# Mutations in a minibinder against 1,4-dihydroxy-2-naphthoyl-CoA hydrolase

The target was 1,4-dihydroxy-2-naphthoyl-CoA hydrolase from *Prochlorococcus marinus*.

Target sequence: MNPENWLLLRRVVRFGDTDAAGVMHFHQLFRWCHESWEESLESYGLNPADIFPGSRKSEVTPEVALPIIHCQADFRRPIHTGDALAMELRPERLNPNSFQVHFEFRCEEQIAAHALIRHLAINAQTRHRCALPEGIDRWLEASGVGKIGSI

Starting binder sequence: DDDDDDDKIWFALAVESRKGGSIRLEVYVIPVASEEEIREIARKYRSKGAKVKVERLPKGPLFTFDSLLRFLSS

The two are predicted to dock like this:
Amino acid sequence: MNPENWLLLRRVVRFGDTDAAGVMHFHQLFRWCHESWEESLESYGLNPADIFPGSRKSEVTPEVALPIIHCQADFRRPIHTGDALAMELRPERLNPNSFQVHFEFRCEEQIAAHALIRHLAINAQTRHRCALPEGIDRWLEASGVGKIGSI
Amino acid sequence: DDDDDDDKIWFALAVESRKGGSIRLEVYVIPVASEEEIREIARKYRSKGAKVKVERLPKGPLFTFDSLLRFLSS
């Protein structure tokens, strides 16, 4: 398997993604980040219903929740409607109960923004820390053996 | 330990600052003993020039993605 298949994404900024000045704001950037992570999991071969609650295709709610315990982002350059962006995901295992995903956004080969979202695995009922879902654990391991981790 | 966290209340803290022409946002999920504690933390960031927003997380560390987007867009 080639990690680029689920770690490299492309998107074009649409009018609805920007504010009145034609510029993307932080909340829309994080929406893109989370959506890209979901797409990455699906492209890797996971069923989103096993990870995220509320799917029509699942009769059960996942036993492990992945709340966000930190996120950050910076715009190095404004991102405007019509910009074509190359997005690169860099997942990182932190410990047995948590991971984070770095997101790099490039426009014309220049970094336009960085972002990071950090998740903690908890049992959804007891709210105690627990092991990562098996699918997430496999996705992290498979993502660590690719072109992304080499320079 | 874990018992101390059960007595805490949880907040999201968004800190927006400028660094060398870049605009940066950091969002923390923080357990505190009281609302005054989070207000003091926010005051410290504001005194350094940051824009700060806080919001209580009534279900503790379950900061969902949907809640994050609502928090940041308000």

All structures and binding effects described here were predicted by computation, and none was measured in an experiment.

## The paired strand and the loop before helix 3

The first mutant, V27F, replaced a valine in binder strand 2 that lay against target C71 and hydrogen-bonded through its backbone to H70 and C71. It ranked far worse than the starting design, which remained the incumbent. The phenylalanine kept those bonds and pressed against target I68 and H70, but binder L62 left target P67 and I122, and binder F63 lost its backbone bond to I68. The ring probably took up space needed by the loop carrying these residues.

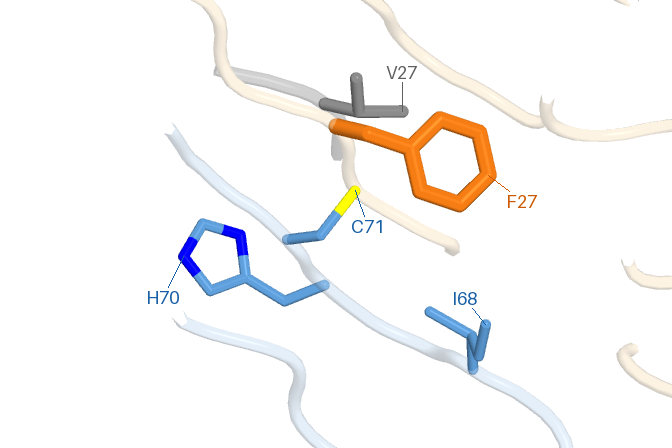
V27F beside target I68, H70 and C71, with the old side chain in gray, the new one in orange and target residues in blue. Dashes in these pictures mark polar contacts in a single prediction; only those that persist from model to model count as bonds in the text.

On the same strand, L25F enlarged a leucine that touched target F26 and paired its backbone with A73. This was predicted to be strongly deleterious. The ring additionally reached target F30, while binder I23, E26 and Y28 lost their respective contacts with target F26, Q72 and H70. Although I23 found other partners, the added bulk seems to have disturbed the seating of the strand.

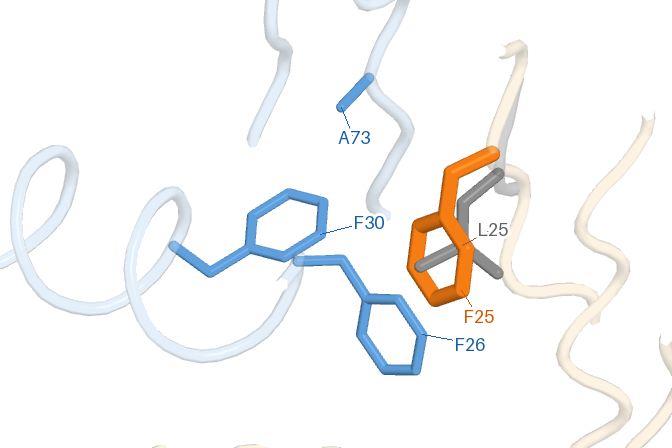
L25F with target F26, F30 and A73.

F63Y added a hydroxyl to the loop residue whose backbone bonded to target I68. The mutant ranked lower. That bond survived and binder S22 gained contact with target R76, so the contacts did not explain the decline.

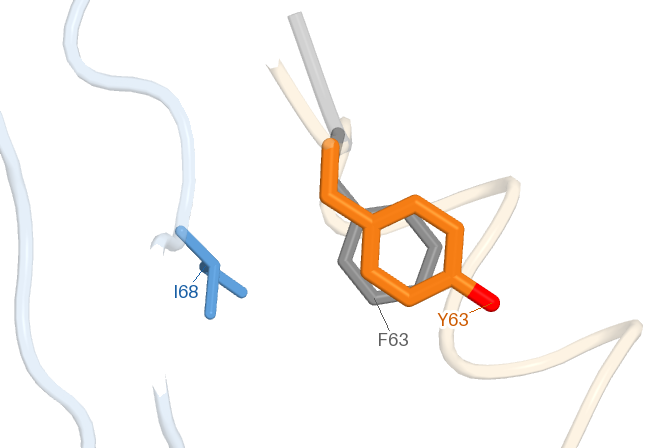
F63Y next to target I68.

In the same loop, K59N exchanged a lysine whose backbone hydrogen-bonded to target R127. The mutation was predicted to be neutral and was not adopted. Asparagine made the same bond, amid some repacking elsewhere, suggesting that the interaction needed neither the length nor the charge of lysine.

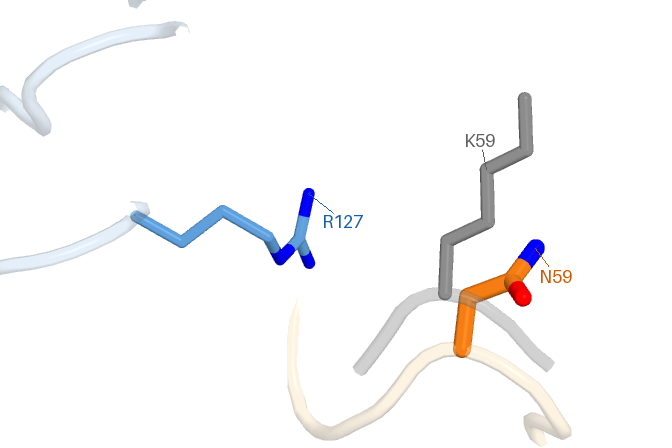
K59N next to target R127.

E16V+V27L+F63I altered a strand 1 glutamate resting on target F26, the valine against C71 and the phenylalanine bonded to I68. Together they were predicted to be harmful. The backbone bonds held, but V16 scarcely reached target F26, and binder L25, E26 and Y28 parted from target F26, Q72 and H70. Looser packing along the strand was a plausible cause, though no single mutation could be blamed.

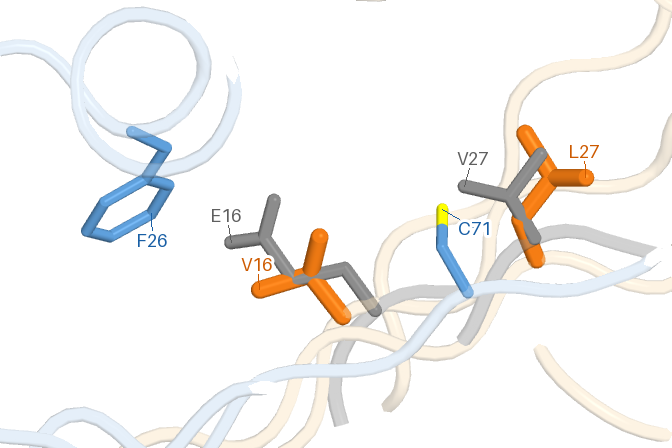
V27L and E16V with target F26 and C71.

S22F+R24Q+L62I changed a strand 2 serine that grazed target F75 and R76, a nearby arginine lying against target D74, and the loop leucine touching target P67 and I122. The ranking hardly moved. Binder F22 met R76, Q24 stayed on D74, and I62 added target R127 to the leucine's partners. Binder D1 also formed a salt bridge with target R129, so a broader interface did not by itself bring a predicted gain.

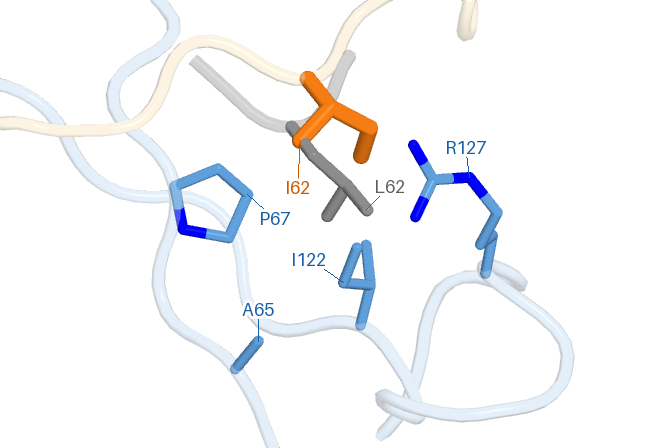
L62I among target A65, P67, I122 and R127.

E26M removed the charge from a strand 2 residue in contact with target Q72. It was predicted to be harmless, without displacing the incumbent. Methionine lay against Q72 in turn, implying that the contact did not depend on a carboxylate.

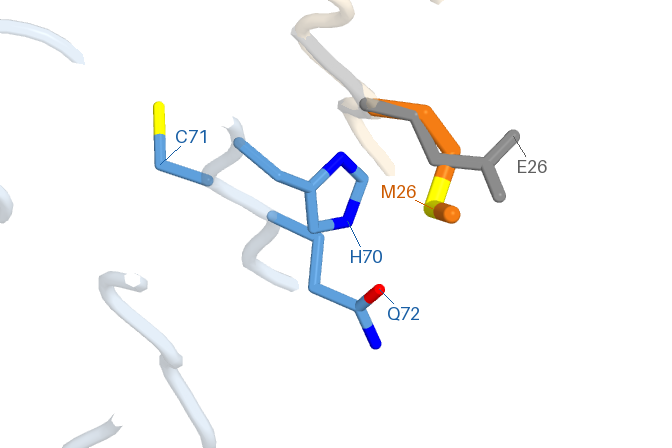
E26M with target H70, C71 and Q72.

L25F+P61F+R70K replaced the leucine beside target F26, a loop proline that just brushed target P67, and a helix 3 arginine with no lasting target contact. This mutant ranked worse. F25 again reached target F30, F61 only skimmed target R127, and K70 remained unengaged. Binder I23, L62 and F65 lost contact with target F26, P67 and I68, respectively. Crowding at position 25 would agree with the earlier L25F result, although the other mutations may have contributed.

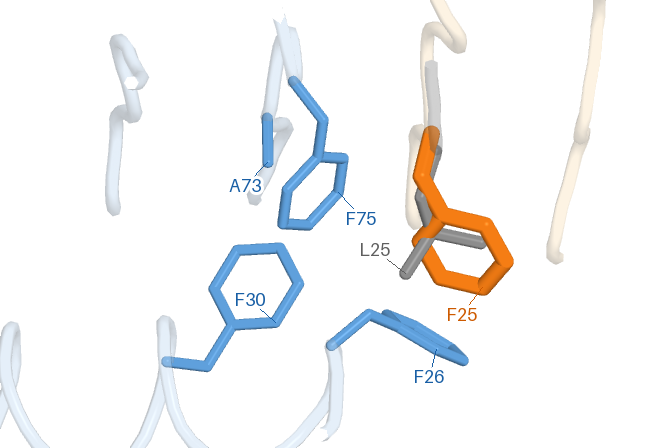
L25F from the triple mutant, with target F26, F30, A73 and F75.

## The interface margins, the loop and helix 3

D1S+S22I+K59N changed the N-terminal aspartate, which had no stable partner, the serine at the fringe of target F75 and R76, and the lysine bonded to target R127. The combination ranked higher and became the incumbent. I22 settled against target D74 and R76, S1 stayed free, and N59 retained the backbone bond. A β-branched isoleucine suits a strand and may have improved packing there, but its effect was not separated from those of its companions.

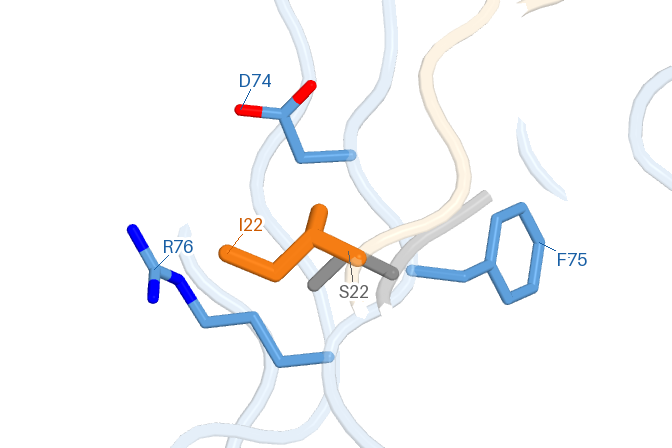
S22I with target D74, F75 and R76.

On this background, P61L replaced the loop proline, which made only glancing contact with target P67 and I68. The mutation was predicted to be beneficial and was carried forward. Leucine reached target L120 without costing any other contact. A flexible aliphatic side chain probably fitted this hydrophobic spot, which phenylalanine had not engaged in the earlier triple mutant.

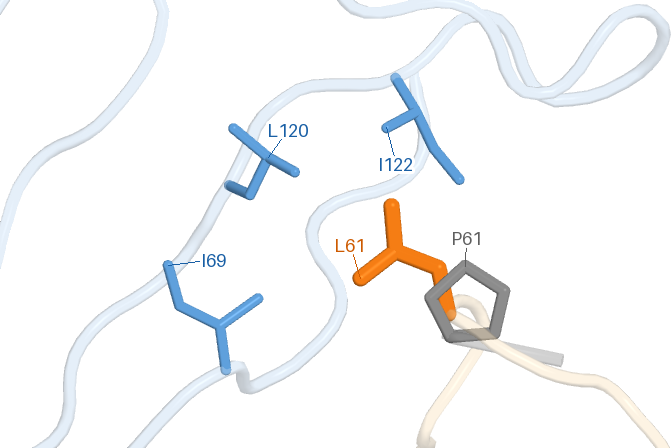
P61L among target I69, L120 and I122.

D6A shortened a helix 1 aspartate that had no persistent contact with the target. The mutant ranked level with the incumbent and was set aside. Alanine was equally unengaged, which probably explains the indifference, although contacts shifted elsewhere.

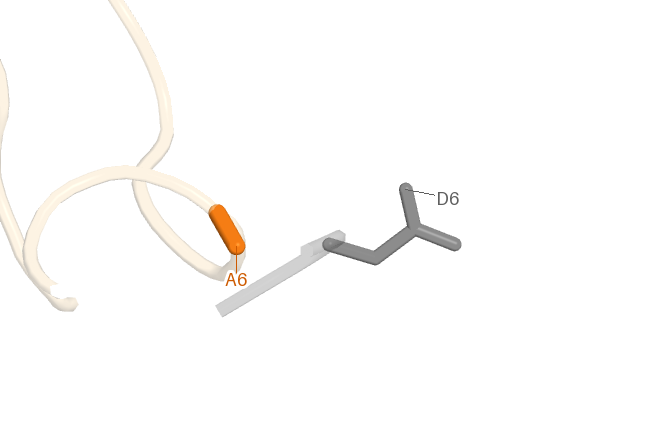
D6A, with the previous binder overlaid on the new pose and no target residue near enough to draw.

In helix 3, F65L replaced a ring that touched target F30, R31, H34 and I68. It ranked slightly better and became the incumbent. Leucine retained only H34, but binder L68 now met target F30, I23 met target F75, and D2 formed a salt bridge with target R129. Binder E16 and L25 drew away from target F26. The smaller residue may have let its neighbours settle more comfortably, though so small a gain supports only a tentative explanation.

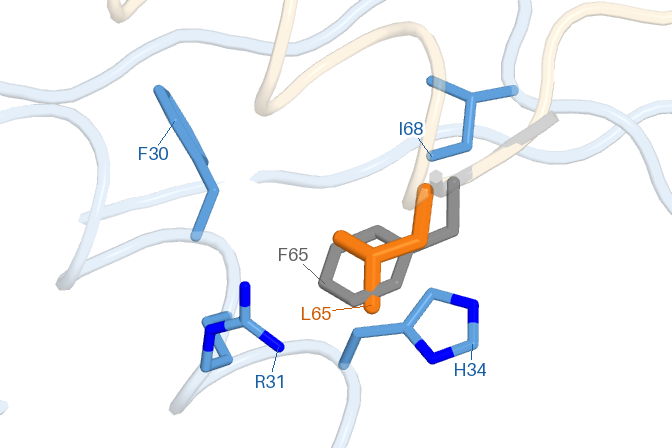
F65L with target F30, R31, H34 and I68.

## The polar face of strand 2

I22Q put a polar side chain in place of the isoleucine against target D74 and R76. The effect was predicted to be neutral, and isoleucine was retained. Glutamine touched both residues as well, suggesting that reaching them did not require a hydrophobic or β-branched side chain.

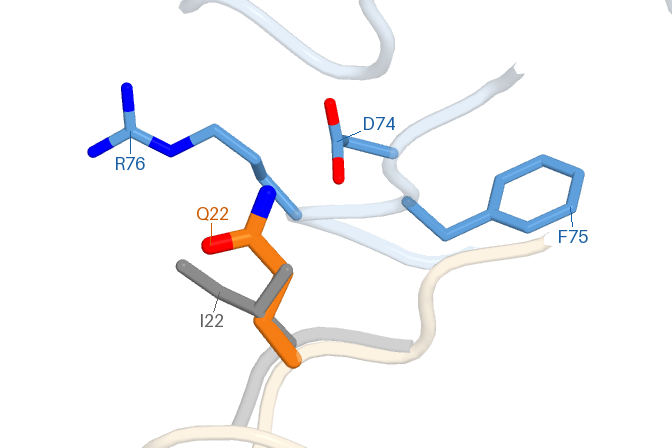
I22Q with target D74, F75 and R76.

R24Y replaced an arginine that, in the incumbent, formed a salt bridge with target D74. The ranking was essentially unchanged, and arginine stayed. Tyrosine rested against D74, while binder I22 lost that contact and L62 moved from target R127 to P67 and I69. Either the salt bridge contributed little or the new contacts compensated for it.

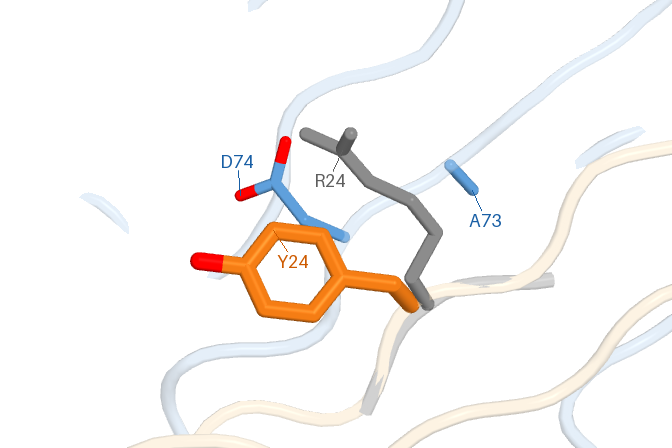
R24Y with target A73 and D74.

E26S shortened the glutamate lying against target Q72. This too was predicted to be neutral and was not kept. Serine hydrogen-bonded to Q72 and binder R24 leaned onto Q72 and D74, while the salt bridge from binder D2 to target R129 disappeared. Taken with E26M, the result suggested a position tolerant of both size and polarity.

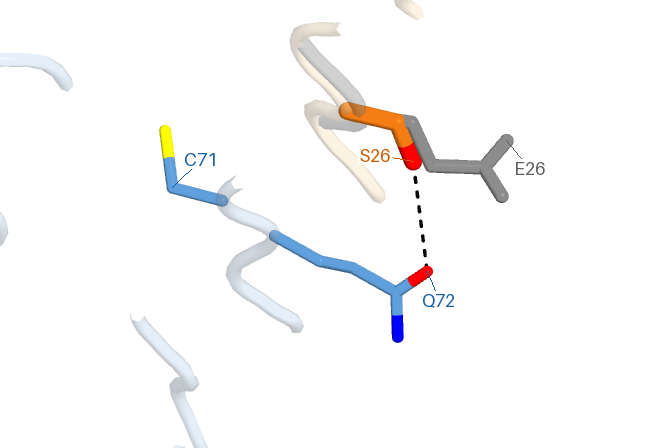
E26S with target C71 and Q72.

## The interface as a whole

The best design carried D1S+S22I+K59N+P61L+F65L. It ranked far higher than the starting design, and its interface was predicted with confidence.

Final binder sequence: SDDDDDDKIWFALAVESRKGGIIRLEVYVIPVASEEEIREIARKYRSKGAKVKVERLPNGLLFTLDSLLRFLSS

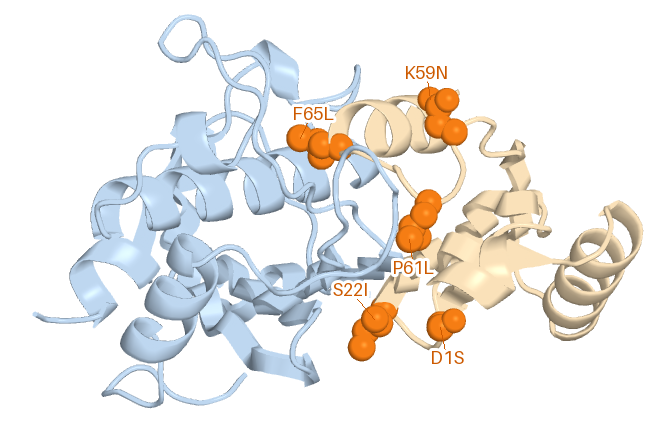
The final complex, with the target in pale blue, the binder in pale orange and side chains that differ from the start as orange spheres.

The predictions favored a binder built around strand pairing, with the backbones of I23, L25, V27 and V29 bonded to target F75, A73, C71 and I69, and that of loop residue F63 to target I68. Moderately sized aliphatic residues suited the hydrophobic contacts: leucine at 25, valine at 27 and leucine at 61, where it reached target L120. In helix 3, binder leucines 65, 68, 69 and 72 covered target H27, F30, R31 and H34, with leucine only slightly preferred to phenylalanine at 65.

Other binder positions were more permissive. Isoleucine or glutamine served at 22, opposite target D74 and R76, and positions 24, 26 and 59 did not need their charges. The predictions argued against phenylalanine at 25 or 27 and tyrosine at 63, and above all against bulk that gained a local contact while unseating the neighbouring strand or loop.